Minibinder design against a SnoaL-like polyketide cyclase

The target is a SnoaL-like polyketide cyclase from Actinomycetes.

Target sequence: MRHAETHLKLHQLFNERRFDDMDAYVGEQYAYIDHARGITMHSLDEFKDWMREWSTAFSDARVLGESFVEGEHVSVAYFHGRGENDGPMGSLPATRRQMDIPFCETLRYDQQGRVIGGEVYYDQLGILTQLGHIESSKLTGAS

Starting binder sequence: SFRFPNGSREIIFRILYVLRRNPNGRKVLRIILKDILGLDREEQEALLRAAGFSDDEIDEILS

Modelled complex:
């Protein structure tokens, strides 16, 4: 099975909130990094909690528009994450505003094709701006 | 122009756009350019320049 197919399946399982079905695709070790928030997750269970944070803040959260490239032991996805902010995001209250931003995610694979970890990249300040927690004028100095 | 596998040019540029805004994405850029696309250094520089990266950004990514 191509790595991109496994990567897409994991996104489909997130969209269906079938987090425990992900166990079938993961090796004995799992390490995942959210580079936007600077968070390292050391297990699949911590990664599932991270996914639940997204679906708590955005009950209709979806990953869509996936495009993939892959190498021998890695896949890289481009996709959009989209949802309405109808729940708390950490200490930030719901805003009822829409999020829609691009993400890049890498997954790493062992020799049996099982996922052993990954990393995600996105513009968290862009999310906060879309939700109205940060004014866009405060972002003009970041370029 | 570069030899992209099976129409992957647009996908690669979309990924580069996301990673351009994240300084921690340098490792993934190198994986894509070298390990996935198999580009040599000159080809990597040319592709990044075509994607709109500045010479300074290219030097940081490939350093």
């Amino acid at each position: 099975m191509r790595h991109a197919e496994t990567h897409l399946k994991l996104h489909q399982l997130f969209n269906e909130r079938r987090f425990d079905d992900m166990d079938a695709y993961v090796g004995e070790q799992y390490a995942y990094i959210d580079h936007a928030r600077g968070i390292t997750m050391h297990s699949l269970d911590e990664f599932k909690d991270w996914m639940r944070e997204w679906s708590t803040a955005f009950s209709d959260a979806r990953v869509l528009g996936e495009s993939f490239v892959e190498g021998e032991h890695v896949s890289v996805a481009y996709f959009h994450g989209r949802g309405e902010n109808d729940g708390p995001m950490g200490s930030l209250p719901a805003t009822r505003r829409q999020m829609d931003i691009p993400f890049c995610e890498t997954l790493r694979y062992d020799q049996q094709g099982r996922v052993i970890g990954g990393e995600v990249y996105y513009d968290q300040l862009g999310i906060l701006t879309q939700l109205g927690h940060i004014e866009s004028s405060k972002l003009t100095g970041a370029s | 122009s570069f030899r992209f596998p099976n129409g992957s040019r647009e996908i690669i540029f979309r990924i580069l756009y996301v990673l351009r805004r994240n300084p921690n994405g340098r490792k993934v850029l190198r994986i894509i350019l070298k390990d996935i696309l198999g580009l040599d250094r000159e080809e990597q520089e040319a592709l990044l320049r075509a994607a709109g990266f500045s010479d300074d950004e290219i030097d940081e990514i490939l350093s």

All structures and outcomes here are computed predictions, and no binding has been measured.

The first variant puts valine in place of the binder's Ile12, and is predicted to be harmless, with no gain either. Isoleucine rests against the target's Val69, which the shorter valine only grazes, so this contact seems to tolerate some loosening. The starting design remains the template, meaning the best design so far, from which each variant is made and against which it is judged.

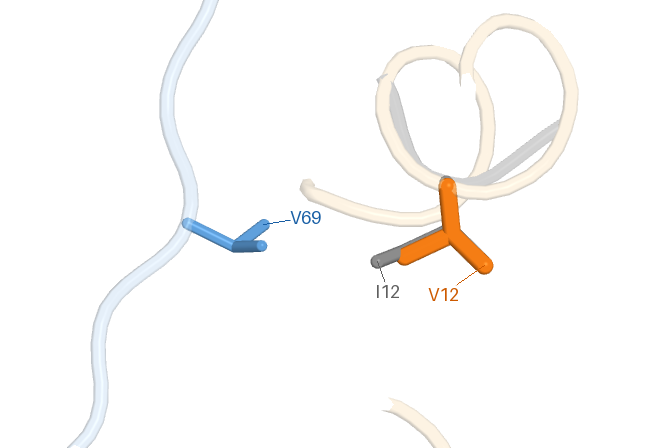
Valine (orange) in place of binder Ile12 (gray), with the target's Val69 (blue). Throughout, dashed lines are the polar contacts of just the one model drawn; only those that persist from model to model count as bonds in the text.

Glutamate in place of Arg21, together with threonine in place of Ile36, is expected to hurt. In the template, Arg21 forms a salt bridge with the target's Asp123, and Ile36 lies against the target's Val69, Glu70 and Val74. The variant has no reliably modelled position on the target. Either the charge reversal or the loss of nonpolar surface could be responsible, and neither replacement is kept.

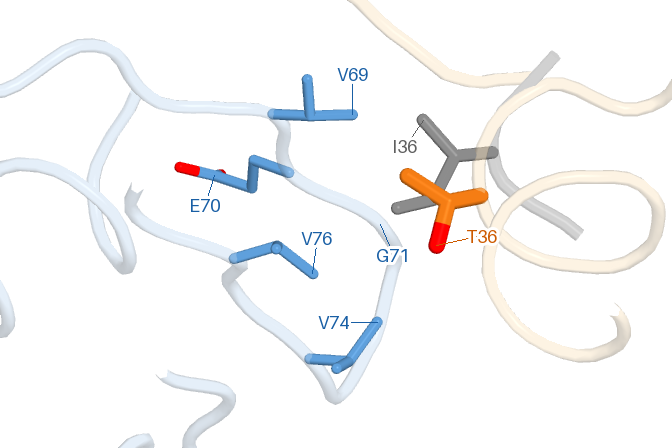
Threonine in place of binder Ile36, with target residues Val69, Glu70 and Val74.

Glutamine in place of Arg14 is predicted to be neutral, so the template stands. Both side chains lean on the target's Tyr78 from the binder's first helix, which suggests that this contact does not require a positive charge.

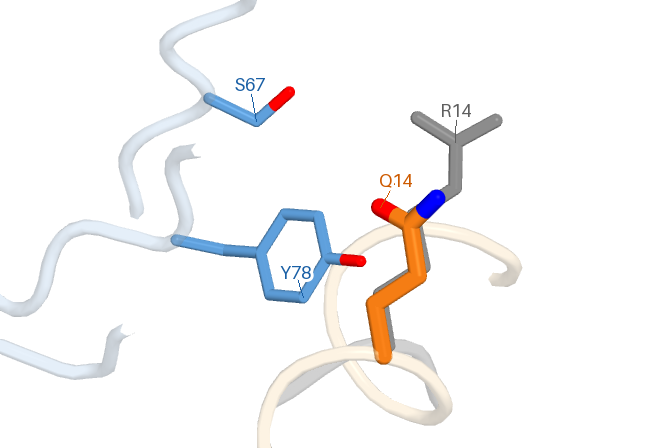
Glutamine in place of binder Arg14, with the target's Ser67 and Tyr78.

With valine in place of Ile36, the change is predicted to be harmful. Valine is nonpolar too and only one carbon smaller, yet the binder can no longer be placed with confidence. Isoleucine stays, and its length may be needed to reach the target's Val69, Glu70 and Val74 from the second helix.

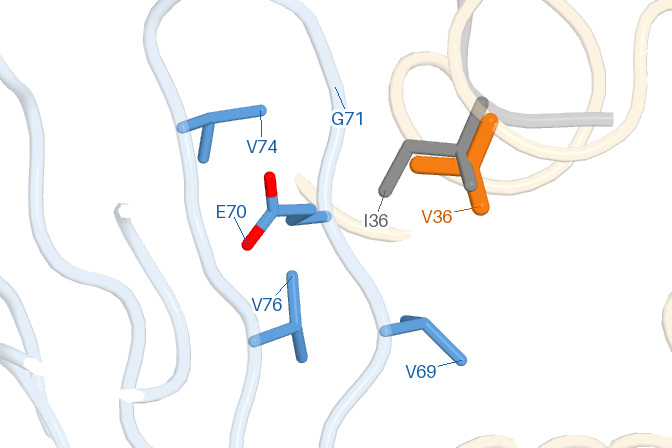
Valine in place of binder Ile36, with the target's Val69, Glu70 and Val74.

Threonine in place of Ile36, now on its own, is expected to hurt and is set aside. Once more the binder's placement is uncertain, so the earlier double variant did not need Glu21 to fare poorly. Threonine and valine are both shorter than isoleucine, making poorer coverage of the target's Val69 and Val74 a plausible shared cause.

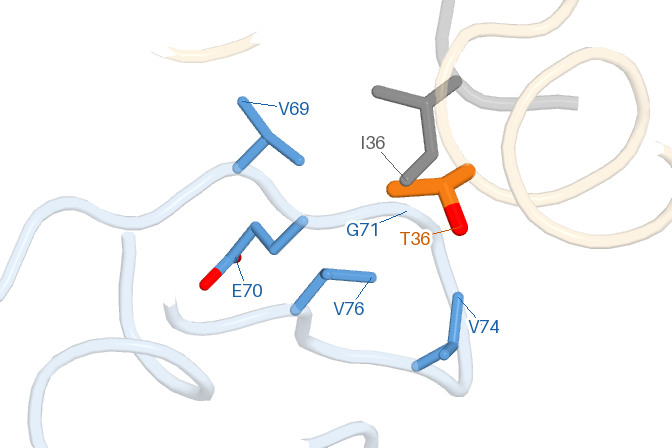
Threonine in place of binder Ile36, shown with the target's Val69, Glu70 and Val74.

Combining glutamate in place of Ile15 with glutamine in place of Asn24 is predicted to be very harmful. The original residues, which are retained, touch the target's Val76 and His35 respectively, while the variant yields no trustworthy arrangement. A charge forced against a nonpolar valine is the likelier cause, although the two replacements are not separated.

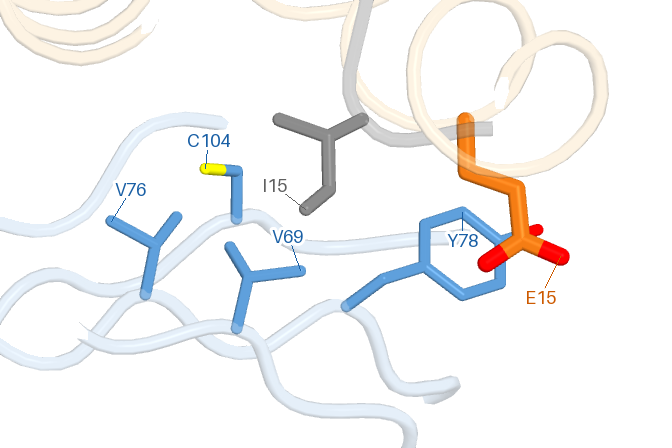
Glutamate in place of binder Ile15, laid onto the earlier design's pose, with target residues Val69, Val76, Tyr78 and Cys104.

Threonine in place of Asn24 is expected neither to help nor to hurt, and is not adopted. It keeps the contact with the target's His35 and adds a hydrogen bond to it. Such a bond may bring little because polar groups give up bonds to water to form it.

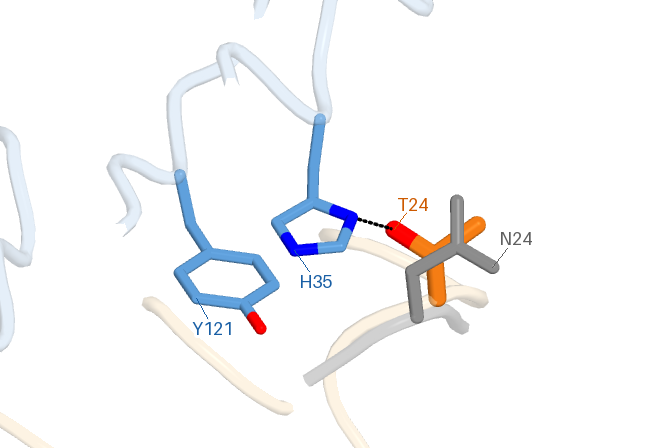
Threonine in place of binder Asn24, with the target's His35 and Tyr121.

Glutamate in place of Ile31 is expected to help. This second-helix position trades nonpolar contact with the target's Val74 for a salt bridge with the target's Arg108. Elsewhere, binder Ile15 gains contact with target Val69, and binder Lys27 loses its salt bridge to target Glu119. Glutamate probably suits this spot because an opposite charge is within reach. The variant becomes the template.

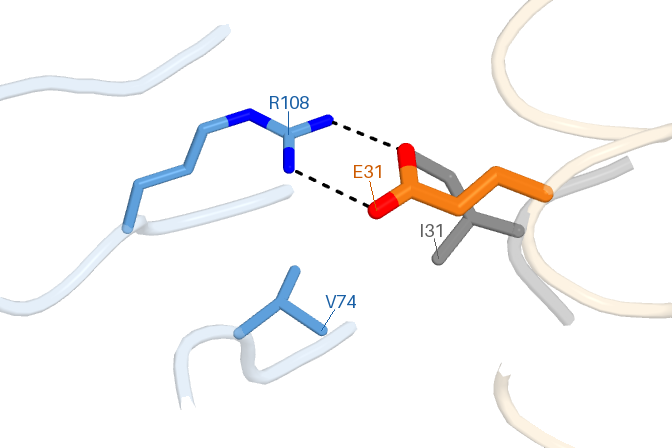
Glutamate in place of binder Ile31, with the target's Val74 and Arg108.

Serine in place of Arg14, paired with lysine in place of Ile32, is expected to hurt badly, and both are dropped. In the template these positions meet the target's Tyr78 and Val76 respectively, but the variant cannot be positioned reliably. Burying a lysine against Val76 is plausibly costly, though serine may also be too short to reach Tyr78.

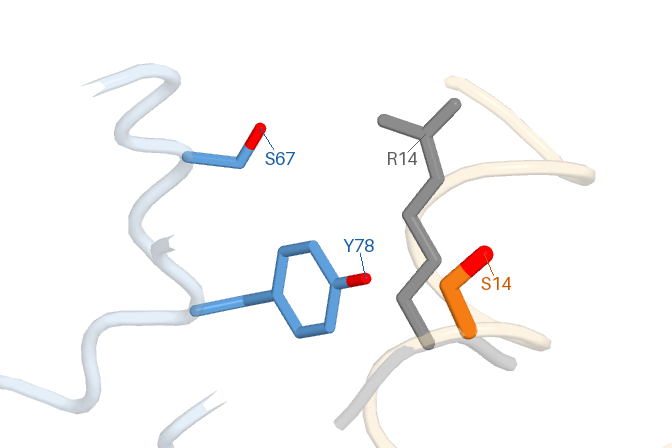
Serine in place of binder Arg14, laid onto the earlier design's pose, with the target's Ser67 and Tyr78.

The next variant has isoleucine in place of Asn22 and valine in place of Ile32, a pairing predicted to be very harmful. In the binder's loop, Ile22 keeps contact with target Tyr121 and adds Tyr122. Val32 still meets target Val76, and binder Asn24 gains a hydrogen bond to target His35. These contacts do not explain the large setback. The template is unchanged.

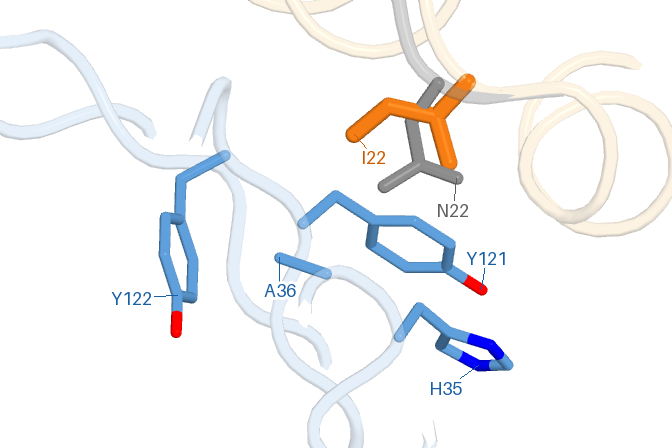
Isoleucine in place of binder Asn22, with target residues His35, Ala36, Tyr121 and Tyr122.

Leucine in place of Ile12, along with histidine in place of Asn24, is expected to hurt and is not carried forward. Leucine only brushes the target's Val69, while histidine preserves the contact with the target's His35. Valine at position 12 loosens the same contact harmlessly, so that loss alone is a poor explanation, and the cause stays open.

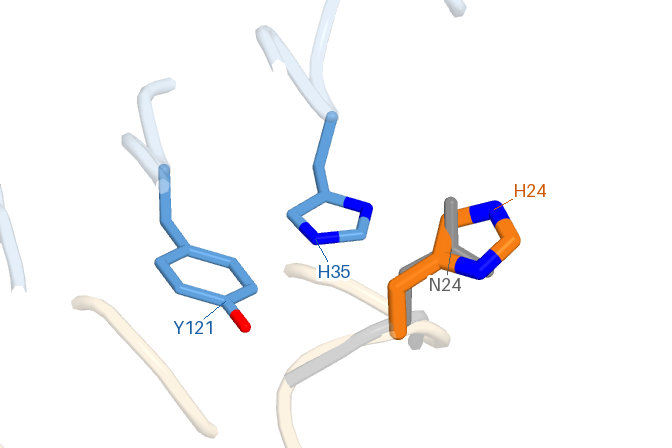
Histidine in place of binder Asn24, with the target's His35 and Tyr121.

Phenylalanine in place of Ile11 is predicted to be harmful. Isoleucine sits on the target's Ser67, and the ring spreads further, onto Phe68, Val69 and Tyr78. Binder Asn22 gains a hydrogen bond to the backbone of target His35, but binder Ile15 loses target Val69. The ring may crowd its neighbors, and Ile11 is retained.

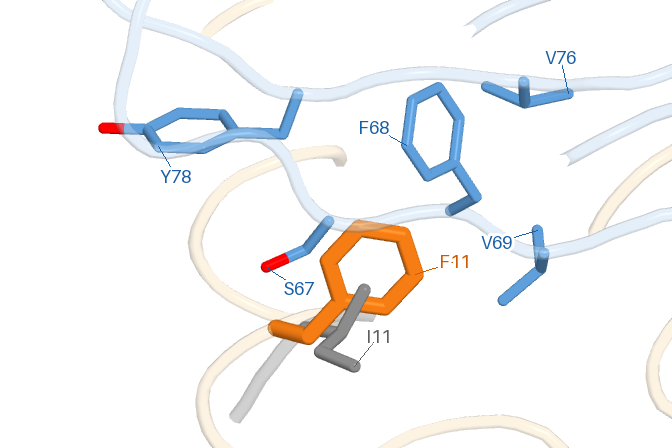
Phenylalanine in place of binder Ile11, with target residues Ser67, Phe68, Val69 and Tyr78.

Lysine in place of Arg14 is predicted to be helpful. Like arginine, it offers a long, positively charged side chain that lies against the target's Tyr78, so the contacts give no clear reason for the gain. Lys14 joins Glu31 in the template.

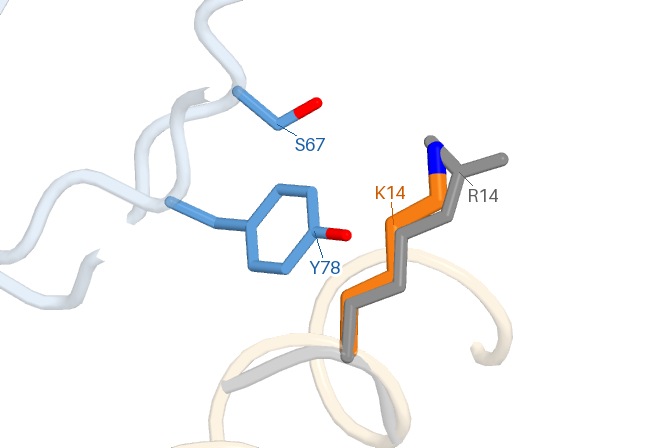
Lysine in place of binder Arg14, with the target's Ser67 and Tyr78.

With alanine in place of Gly25, the change is expected to help. Glycine scarcely reaches the target's Tyr121, whereas alanine's methyl group settles against it. Alanine also favors helical structure more than glycine does, so it may both fill a small gap and steady the second helix. Ala25 is carried forward.

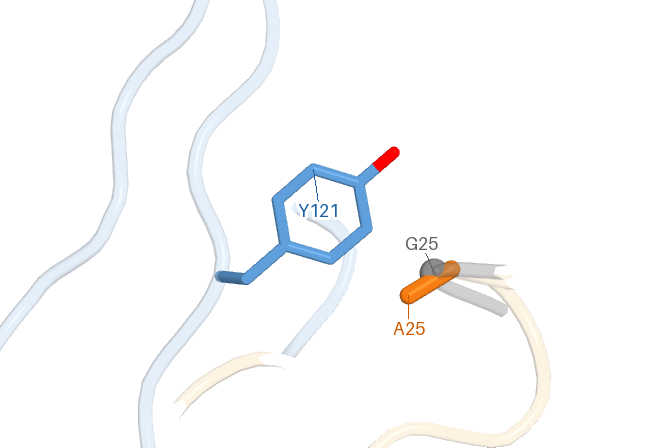
Alanine in place of binder Gly25, with the target's Tyr121.

Glycine in place of Arg21, together with leucine in place of Val28, is predicted to be helpful. By this stage Arg21 only grazes the target's Asp123, and glycine makes no lasting contact. Val28 touches the target's Tyr121, while the longer leucine reaches Thr106 as well. Binder Tyr17 gains contact with target Pro102, and binder Asn22 eases away from target Tyr121. Fuller packing or a more flexible loop could account for the gain, and both replacements enter the template.

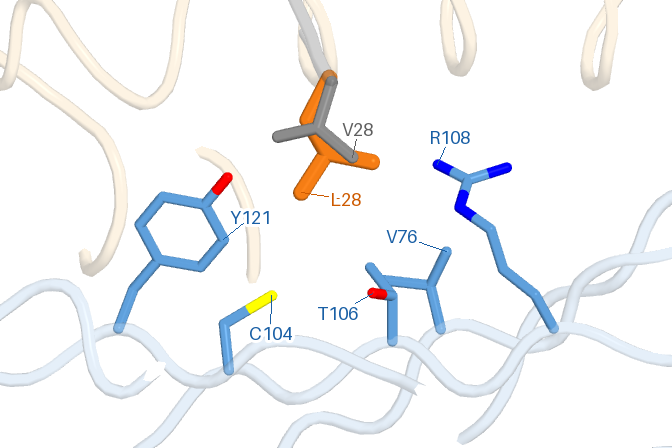
Leucine in place of binder Val28, with target residues including Thr106 and Tyr121.

Tyrosine in place of Asn22 is expected to hurt. Where asparagine just skims the target's Tyr121, tyrosine lies against the target's His35, Ala36, Tyr121 and Tyr122, and hydrogen bonds to the Tyr122 backbone. However, binder Tyr17 loses target Pro102, and binder Asn24 exchanges packing against target His35 for a hydrogen bond. Fitting the ring may disturb the rest of the interface, and the template keeps Asn22.

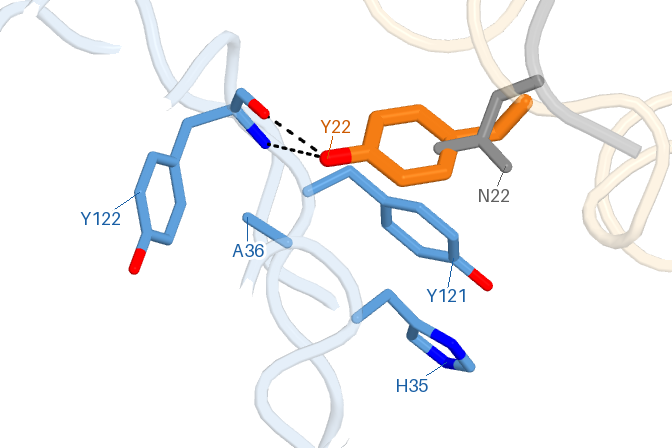
Tyrosine in place of binder Asn22, with the target's His35, Ala36, Tyr121 and Tyr122.

Phenylalanine in place of Ile11 and tyrosine in place of Asn22, made together, are predicted to be harmful. Phe11 extends beyond the target's Ser67 to Phe68, Val69, Val76 and Tyr78, while binder Tyr22 and Asn24 behave as in the preceding variant. Binder Ile15 shifts from the target's Val76 to Cys104. The rings seem to gain surface at the expense of existing packing, and neither is kept.

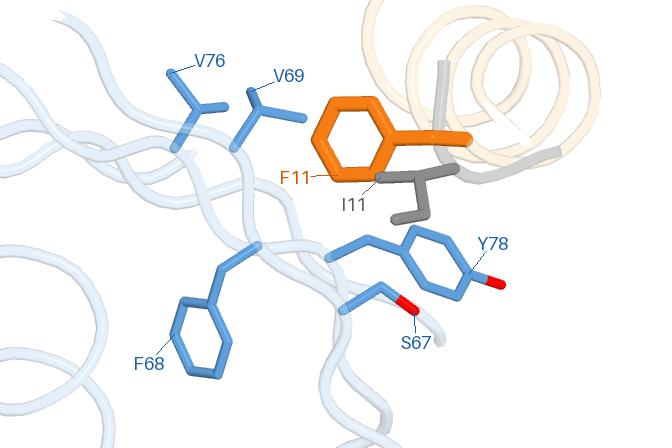
Phenylalanine in place of binder Ile11, with the target's Ser67, Phe68, Val69, Val76 and Tyr78.

The best design overall carries Lys14, Gly21, Ala25, Leu28 and Glu31. It is predicted to be far better than the starting design, and its interface is modelled with confidence.

Final binder sequence: SFRFPNGSREIIFKILYVLRGNPNARKLLREILKDILGLDREEQEALLRAAGFSDDEIDEILS

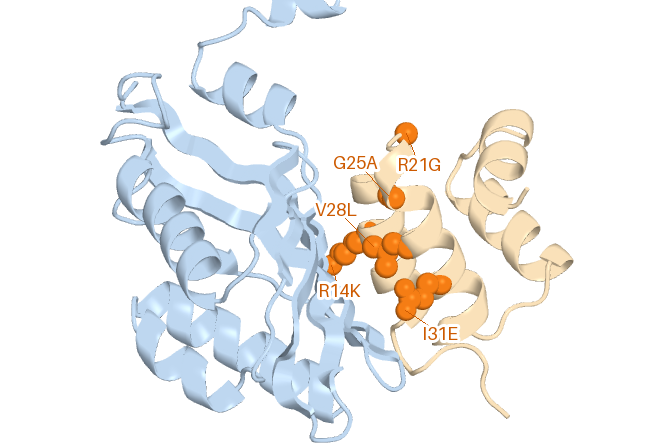
The whole final complex, with the target pale blue, the binder pale orange and the side chains that differ from the start as orange spheres.

The predictions favor a binder whose two helices lay mostly aliphatic side chains across the target's strands. On the first helix, Ile11, Ile12 and Ile15 meet the target's Ser67, Val69 and Val76, while Tyr17, Val18 and Leu19 together cover the target from Pro102 to Cys104, along with Tyr78 and Tyr121. Positions 17 to 19 are never varied, so their preferences are unknown. On the second helix, Ile32 meets the target's Val76, and Ile36 meets its Val69 and Val74.

Around this core, the predictions favor lysine at position 14 against the target's Tyr78, alanine at 25 against its Tyr121, and glutamate at 31 paired with its Arg108. Leucine at 28, reaching the target's Thr106 and Tyr121, is favored in combination with glycine at 21. A small polar residue, asparagine or threonine, serves at 24 beside the target's His35.

They disfavor shortening binder Ile36 and placing aromatic rings at positions 11 or 22, even though those rings touch more of the target. Charges at 15 or 32 and a smaller side chain at 32 also look best avoided, although that evidence comes only from paired replacements.